# Reading an interface: a minibinder for the chaperone NapD

The target is the chaperone NapD from Rhodocyclales, possibly one domain of it: MNTTASEAISISSLIVGAQPAKAAAVRASLGTLAGVEVHAVTEDGRMIVTVEAASDDATVQAFETIRRLPGVLSAAMVYHRYESDPDGEV

The binder is a 91-residue minibinder, and its starting design is: SNKKKLKVRLRTYLSIVNKETGVELRKEGPEKIVSSFEEAKKVVEKAYEDNRDLFKKYVDVEDKDIDKMFEANIKKIKKAFEKLEKKLKNQ

Folding the sequences together gives this model.
Amino acid sequence: MNTTASEAISISSLIVGAQPAKAAAVRASLGTLAGVEVHAVTEDGRMIVTVEAASDDATVQAFETIRRLPGVLSAAMVYHRYESDPDGEV
Amino acid sequence: SNKKKLKVRLRTYLSIVNKETGVELRKEGPEKIVSSFEEAKKVVEKAYEDNRDLFKKYVDVEDKDIDKMFEANIKKIKKAFEKLEKKLKNQ
């Protein structure tokens, strides 16, 4: 299937809460996910994470993966889908 | 055309899951059209401010943590807009 490339991108930030004993493992797991970056760990062990993905579906899948990681107790995400118009000359 | 200008459709989404309380919350914001990083930043900032109390209530985080979320997001968005602007300039 060949279509004109979409210039869409989704950029999210998350705050991820984990059981204290599992926090290091959660951070390691986050580091294995494509488009996912850990930016900070708070004093109480929450992780500030960004997700960059090419579609809303990929963003939702990343969120669902993260919230299901062993030891994750909570996840809160704000994400933004950016879609630029294709260059069109009329 | 040599008179190309950024036109970016931006939609904001919120998702909160807390397994300790059983909360699942999903919220979708309206579509906005922006033509620069500065405009996008204002839209994103409002999204964080409009939802700050929800984060504090349902995820039990402090303002400083929410601010870190925003700053991390903005860094990524700024880079994305820089790439879009370069592509437009170099066409």
């Amino acid at each position: 299937m060949n279509t004109t490339a979409s210039e869409a991108i989704s950029i999210s930030s998350l705050i991820v809460g984990a059981q204290p004993a599992k926090a290091a493992a959660v951070r390691a797991s986050l580091g294995t996910l494509a488009g996912v970056e850990v930016h900070a760990v708070t004093e109480d062990g929450r992780m500030i994470v960004t997700v960059e993905a090419a579609s809303d579906d990929a963003t939702v899948q990343a969120f669902e993966t993260i919230r299901r990681l062993p030891g994750v107790l909570s996840a809160a995400m704000v994400y933004h889908r950016y879609e630029s118009d294709p260059d069109g000359e009329v | 055309s040599n008179k190309k200008k950024l036109k970016v459709r931006l939609r904001t989404y919120l998702s909160i899951v807390n397994k300790e309380t059983g909360v699942e919350l999903r919220k979708e914001g309206p579509e906005k059209i922006v033509s620069s990083f500065e405009e996008a930043k204002k839209v994103v900032e409002k999204a964080y401010e409009d939802n700050r109390d929800l984060f504090k209530k349902y995820v039990d985080v402090e303002d400083k943590d929410i601010d870190k979320m925003f700053e991390a997001n903005i860094k990524k968005i700024k880079k994305a807009f820089e790439k879009l602007e370069k592509k437009l300039k170099n066409q």

NapD proteins help mature the periplasmic nitrate reductase NapA by binding its signal peptide. Nothing below was measured in a lab: the structures are modelled, and each effect is called from how a structure prediction model scores the interface.

The site centers on a target strand running from about Leu73 to Ser84. The binder's strand 1 lies alongside it, pairing backbone to backbone. The binder's two helices cover the neighboring sheet, where the target shows oily residues such as Ile11, Ile15, Ile48 and Val78. Acidic residues, among them the target's Glu7, Glu37, Glu83 and Asp85, lie around this surface.

## The paired strands and helix 1

The first variant, R9E/E20K, reverses one charge in strand 1 and another in the loop after it. It comes out behind the starting design in the prediction. Arg9 pairs through its backbone with the target's Glu83 and forms a salt bridge with the target's Asp85. Glu9 keeps the pairing but loses the salt bridge and sits close to Glu83, a like charge. Lys20 also gives up most of Glu20's contact with the target's Leu73. Charge repulsion is a plausible reason, though the two substitutions are not separated. The starting design remains the running best.

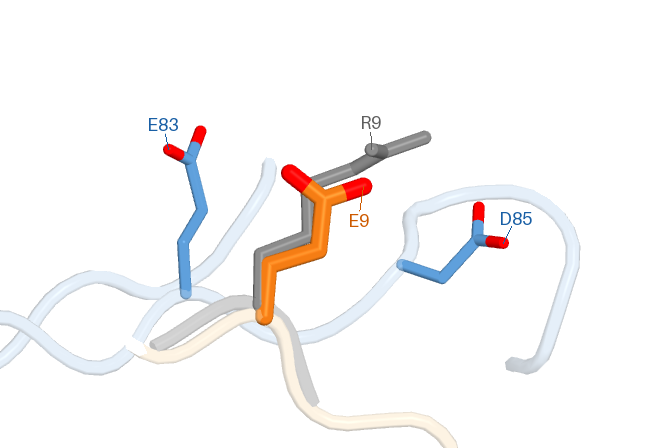
Close-up of R9E, with the old side chain in gray, the new one in orange and the target's Glu83 and Asp85 in blue. In every panel, a dashed line is a polar contact in that particular model; the description keeps to bonds found in a majority of the models.

The next variant, K7R/F55I, touches the loop before strand 1 and the middle of helix 1. The calculation sees no real change, and the running best stays. Arg7 keeps Lys7's backbone pairing with the target's Asp85 and adds a salt bridge to it. Ile55 has only slight contact with the target's Ala76 and Val78, where Phe55 packs firmly. One inference is that the gain and the loss roughly cancel.

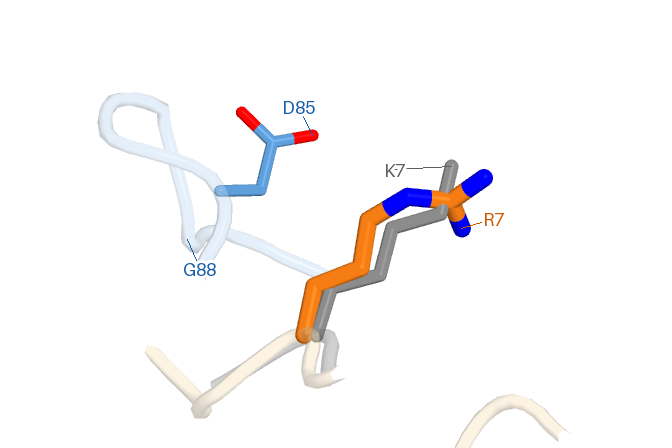
Close-up of K7R beside the target's Asp85 and Gly88.

Y13F/Y48E/K76I changes one residue in each of strand 1, helix 1 and helix 2. The predicted effect is strongly negative, and the running best is kept. Phe13 holds all of Tyr13's contacts with the target's Tyr79. Tyr48, however, hydrogen-bonds to the target's Ser13 and packs on Val78, and Glu48 loses nearly all of that. Ile76 still packs on the target's Ile11 and Thr50 but cannot replace Lys76's salt bridge with Glu37. The lost polar and charged contacts probably matter, in shares that cannot be assigned.

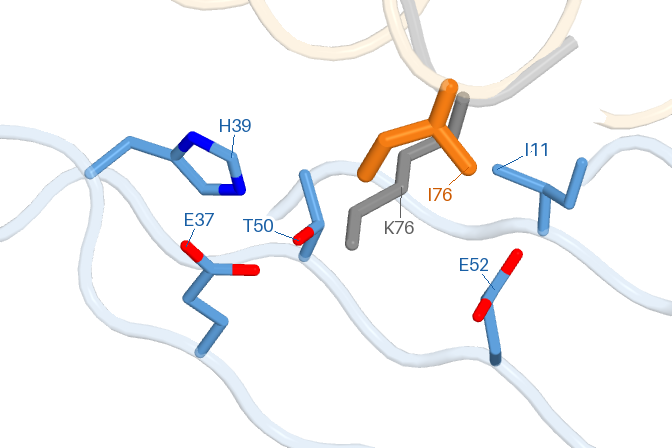
Close-up of K76I among the target's Ile11, Glu37, His39, Thr50 and Glu52.

V17L/D60T/F81Y spans strand 1, the loop between the helices and the far part of helix 2. It is disfavored by the calculation, so the running best stands. Leu17 keeps its backbone pairing with the target's Ala75 and its packing on Arg67, but no longer touches Phe63. Thr60 retains the backbone hydrogen bond to the target's Arg46. Tyr81 moves from the target's Tyr82 to His80 and hydrogen-bonds there, while the binder's Thr12 loses its own contacts with His80. The new bond may simply displace an old one.

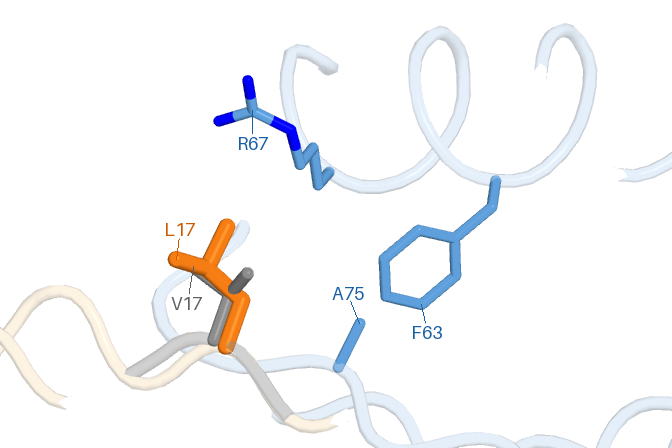
Close-up of V17L beside the target's Phe63, Arg67 and Ala75.

L10E/E24R places a charge in strand 1 and reverses one in strand 2. Predicted affinity is essentially unchanged, and the running best is retained. Glu10 still packs on the target's Tyr82, as Leu10 does. Arg24 loses Glu24's salt bridge with the target's Arg67 and finds no steady partner. That bridge therefore looks dispensable here, unless Glu10 is compensating in a way the contacts do not show.

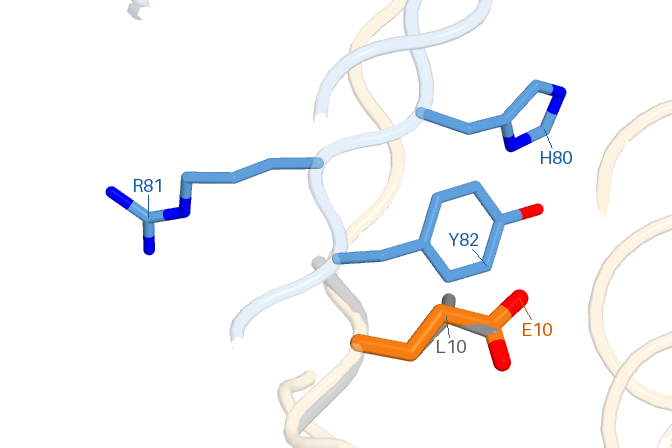
Close-up of L10E beside the target's His80, Arg81 and Tyr82.

## From the strand pairing to the helices

R11E/L14D/M69L alters two strand 1 residues and one in helix 2. This variant is expected to reduce affinity, and the running best does not change. Arg11 sits near the target's Arg81, a like charge, and Glu11 turns that into a salt bridge. Yet the binder's Arg9 loses its bridge to the target's Asp85 and ends up near Arg81. Leu69 still packs on the target's Ser13, Leu14 and Ile15, but the backbone hydrogen bond from position 69 to Ser13 is gone. Residue 14 hardly meets the target either way. One new salt bridge apparently does not pay for the other losses.

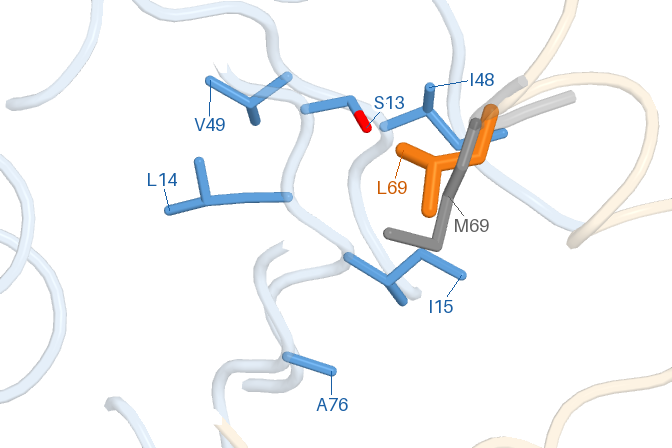
Close-up of M69L among the target's Ser13, Leu14, Ile15, Ile48, Val49 and Ala76.

L10Q/K76Y/I77Y changes strand 1 and two neighbors in helix 2. It falls behind the running best, which is kept. Gln10 loses Leu10's firm packing on the target's Tyr82. Tyr76 swaps Lys76's salt bridge with the target's Glu37 for a hydrogen bond, and Tyr77 no longer reaches Ile11. Packing by the binder's Met69 on Ser13 and Phe81 on Tyr82 also disappears. The bulk of two new aromatic rings may disturb this face, but the variant cannot say which substitution is responsible.

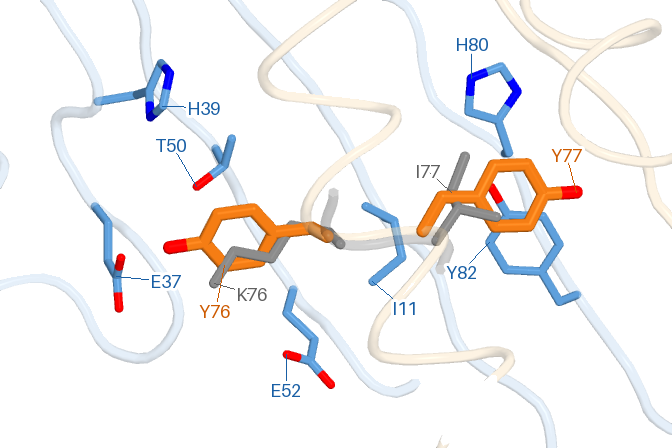
Close-up of K76Y and I77Y among the target's Ile11, Glu37, His39, Thr50, Glu52, His80 and Tyr82.

K19W/Y48M replaces a loop lysine and the helix 1 tyrosine. The predicted effect is negative, leaving the running best in place. Lys19 uses its side chain to hydrogen-bond to the backbone of the target's Arg67 and Val72. Trp19 makes neither bond, though it still pairs with and packs on Leu73. Met48 has no steady contact, so Tyr48's bond to the target's Ser13 and its packing on Val78 are lost. Fewer polar contacts are a reasonable explanation.

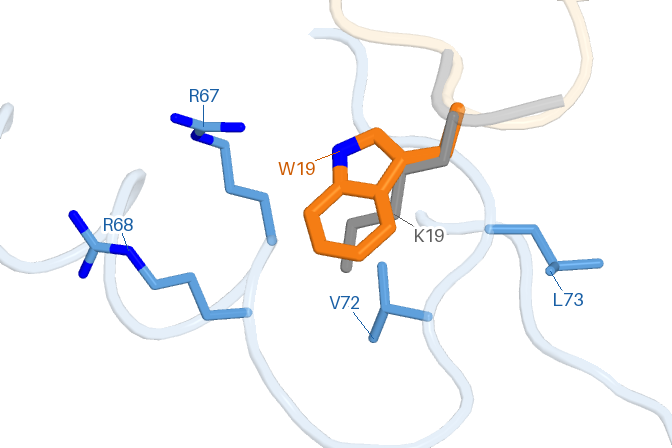
Close-up of K19W among the target's Arg67, Arg68, Val72 and Leu73.

V44L/F55A resizes two oily residues in helix 1. It is ranked below the running best, which carries on. Val44 packs on the target's His80, and the larger Leu44 does not. Ala55 is too small to keep Phe55's contacts with the target's Ala76 and Val78. A new salt bridge from the binder's Asp60 to the target's Arg46 does not rescue the prediction. Lost oily contact is the likely cause.

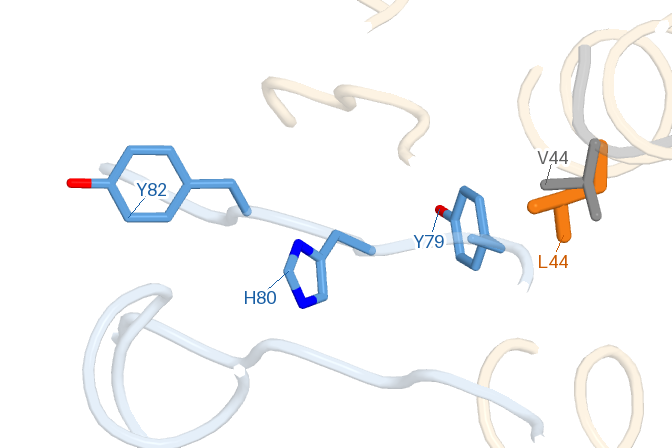
Close-up of V44L beside the target's Tyr79, His80 and Tyr82.

V8M/R11Y/V17W enlarges side chains along strand 1. The prediction comes out level, so the running best is not replaced. Met8 and Tyr11 add contact with the target's Glu83, and Tyr11 also hydrogen-bonds to it. Trp17 spreads over the target's Arg67, Val72, Leu73 and Ser74 but leaves Phe63. Meanwhile the binder's Lys19 loses both side-chain bonds to the target's backbone. Extra packing and lost hydrogen bonds may offset each other.

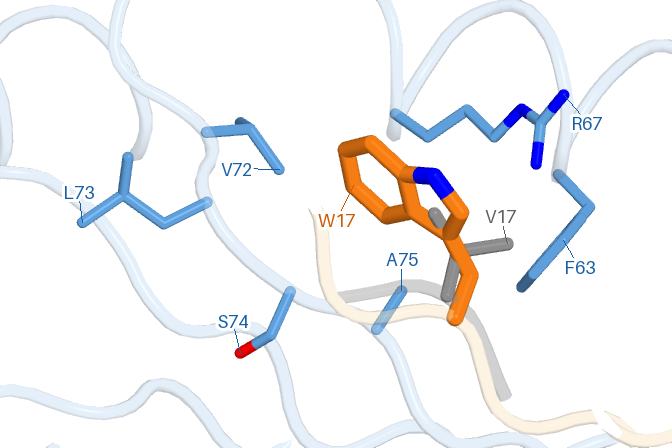
Close-up of V17W among the target's Phe63, Arg67, Val72, Leu73, Ser74 and Ala75.

## The face of helix 2

R26Q/F55I/D65L changes strand 2, helix 1 and the start of helix 2. It comes out ahead in the prediction and becomes the running best. Gln26 gives up Arg26's salt bridge with the target's Glu64, and Ile55 again touches its neighbors only lightly. Asp65 rests against the target's Ile15 and Thr42, whereas Leu65 packs on Ile15, Arg46 and Ile48. The binder's Met69 also gains contact with the target's Met77 and Val78. An oily residue plausibly suits this patch better than a charged one, though D65L is never tested alone.

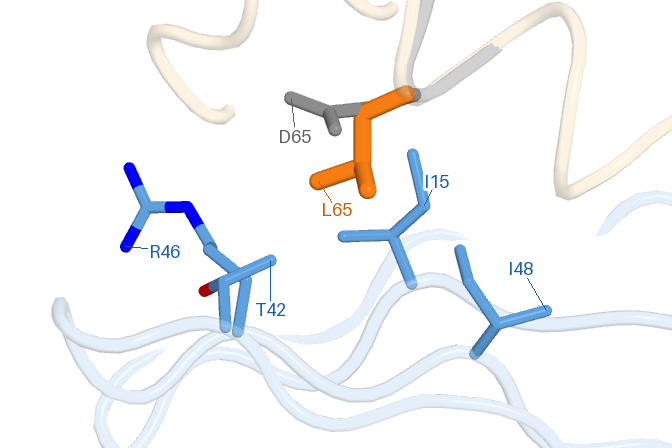
Close-up of D65L among the target's Ile15, Thr42, Arg46 and Ile48.

S15M/N18Y/A72Q brings larger side chains to strand 1 and helix 2. The calculation disfavors it, and the running best, now with Leu65, is unchanged. Met15 adds packing on the target's Met77, Tyr18 keeps Asn18's contact with Ser74, and Gln72 gains a hydrogen bond to His39. The one listed loss is the binder's Glu20 against Leu73. These contacts do not explain the drop.

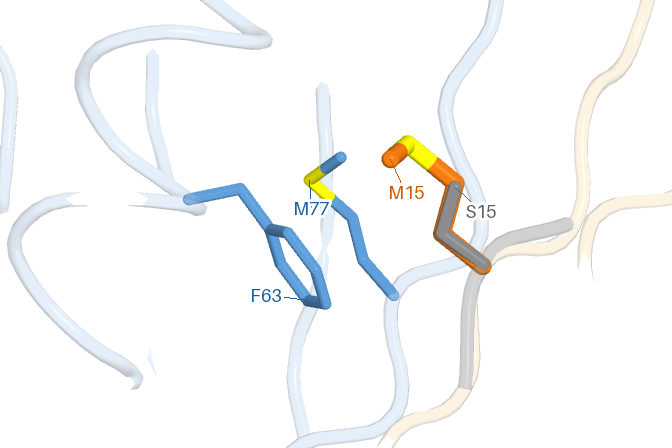
Close-up of S15M beside the target's Phe63 and Met77.

N73H/A80L works on two helix 2 positions facing the sheet. This variant is expected to enhance affinity, and it takes over as the running best. Asn73 packs on the target's Ser13 and hydrogen-bonds to His80. His73 keeps both contacts, adds a side-chain bond to the backbone of Ile11, and packs on Ile11, Ser12 and Val78. Ala80 scarcely reaches the target, while Leu80 packs on Ile9, Ile11 and Tyr82. Better filling of an oily surface fits the result, with credit shared between the pair.

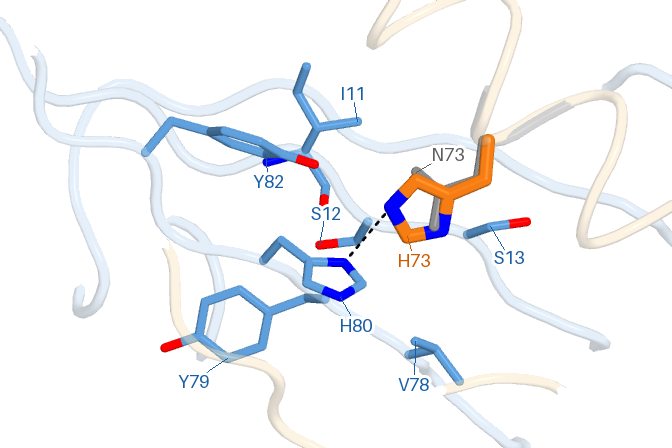
Close-up of N73H among the target's Ile11, Ser12, Ser13, Val78, Tyr79, His80 and Tyr82.

## The strand again, and the charged edges

R9L/L14Y/V17N returns to three strand 1 positions. It trails the new running best in the prediction and is not adopted. Leu9 keeps the backbone pairing with the target's Glu83 but cannot form Arg9's salt bridge with Asp85. Tyr14 gains packing on Val78. Asn17 still touches Arg67 but loses its packing on Phe63 and Ala75. Losing a charge pair and an oily contact together is a fair explanation.

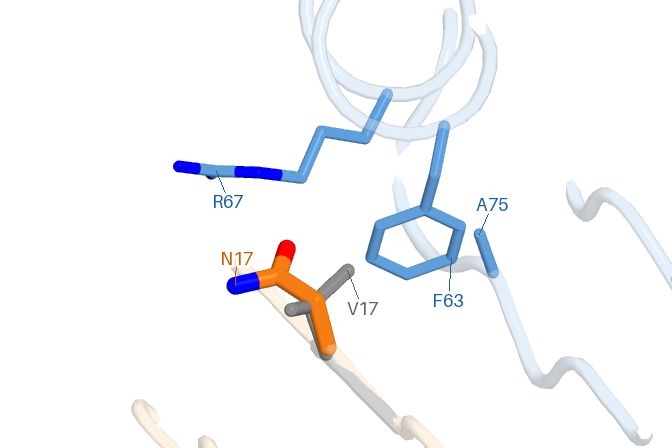
Close-up of V17N beside the target's Phe63, Arg67 and Ala75.

K7R/H73Q revisits the loop before strand 1 and the histidine of helix 2. No clear difference is predicted, and the running best is retained. Arg7 keeps its backbone pairing with the target's Asp85 but packs on Gly88 instead of forming Lys7's salt bridge. Gln73 keeps the bonds to His80 and to the backbone of Ile11 and adds one to the backbone of Val78, while packing on fewer residues. Its polar side chain seems able to stand in for histidine.

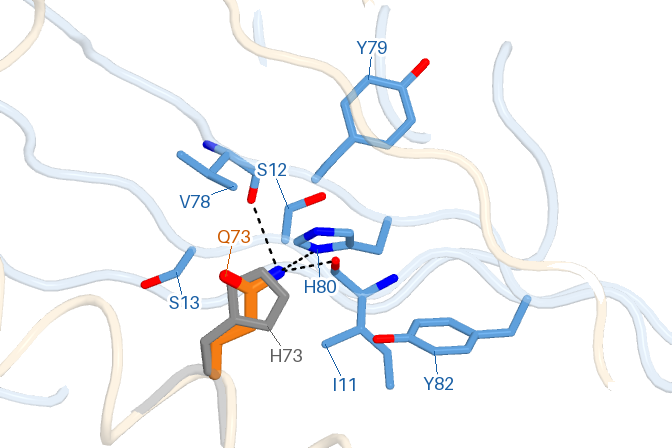
Close-up of H73Q among the target's Ile11, Ser12, Ser13, Val78, Tyr79, His80 and Tyr82.

L14Q/K68S/K87R alters strand 1 and two lysines of helix 2. Its predicted effect is negative, so the running best holds. Gln14 picks up packing on the target's Val78, but Ser68 is too short to keep Lys68's contact with Ile48. Arg87 holds the salt bridge with the target's Glu7 and loses the one with Glu89. Reduced reach and one fewer charge pair may both contribute.

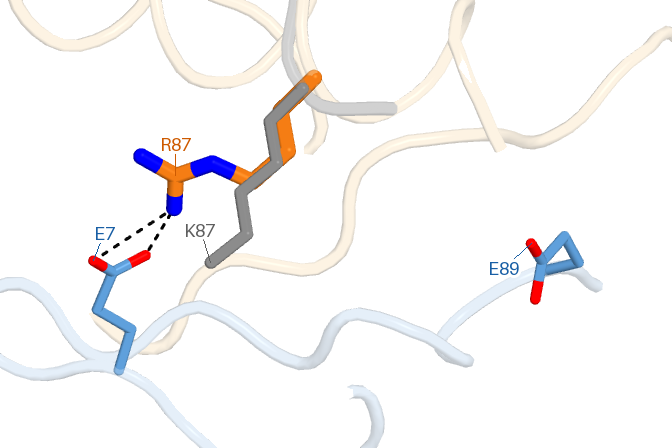
Close-up of K87R beside the target's Glu7 and Glu89.

The overall best is therefore the design carrying R26Q/F55I/D65L and N73H/A80L, predicted to be better than the start: SNKKKLKVRLRTYLSIVNKETGVELQKEGPEKIVSSFEEAKKVVEKAYEDNRDLIKKYVDVEDKLIDKMFEAHIKKIKKLFEKLEKKLKNQ

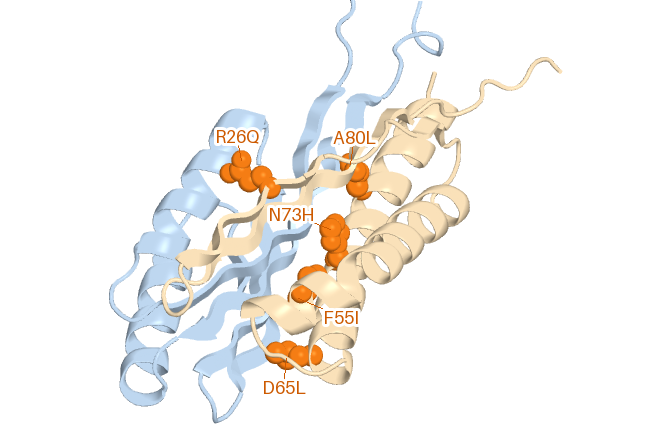
The whole final complex, with the target in pale blue, the binder in pale orange, and the side chains that differ from the start as orange spheres.

## What this target wants from a binder

The predictions favor a strand that pairs with the target from Leu73 to Asp85, with side chains matched to each end. Position 9 favors a positive charge near the target's Glu83 and Asp85, since both Glu and Leu fall behind, each in company. Position 7 accepts Lys or Arg. At position 19, Lys bonds to the target's backbone, and the one replacement tried, in a pair, fares worse. Position 17 shows no gain from Leu, Trp or Asn.

On the helices, the predictions favor oily side chains over the target's Ile9, Ile11, Ile15 and Ile48: Leu at 65 and 80 are the clearest candidates, though both arrive with other changes. Position 55 tolerates Ile, while Ala appears in a weaker variant. Position 73 suits a side chain that both packs and hydrogen-bonds, either His or Gln. Position 76 favors Lys, which packs and also pairs with the target's Glu37; Ile and Tyr both appear in weaker variants.

What to avoid, on this evidence, is negative charge beside the target's Glu83, and trading Tyr48 for Glu or Met. More contact alone is no guarantee, as S15M/N18Y/A72Q shows. Because every variant combines substitutions, these remain lessons to test one residue at a time.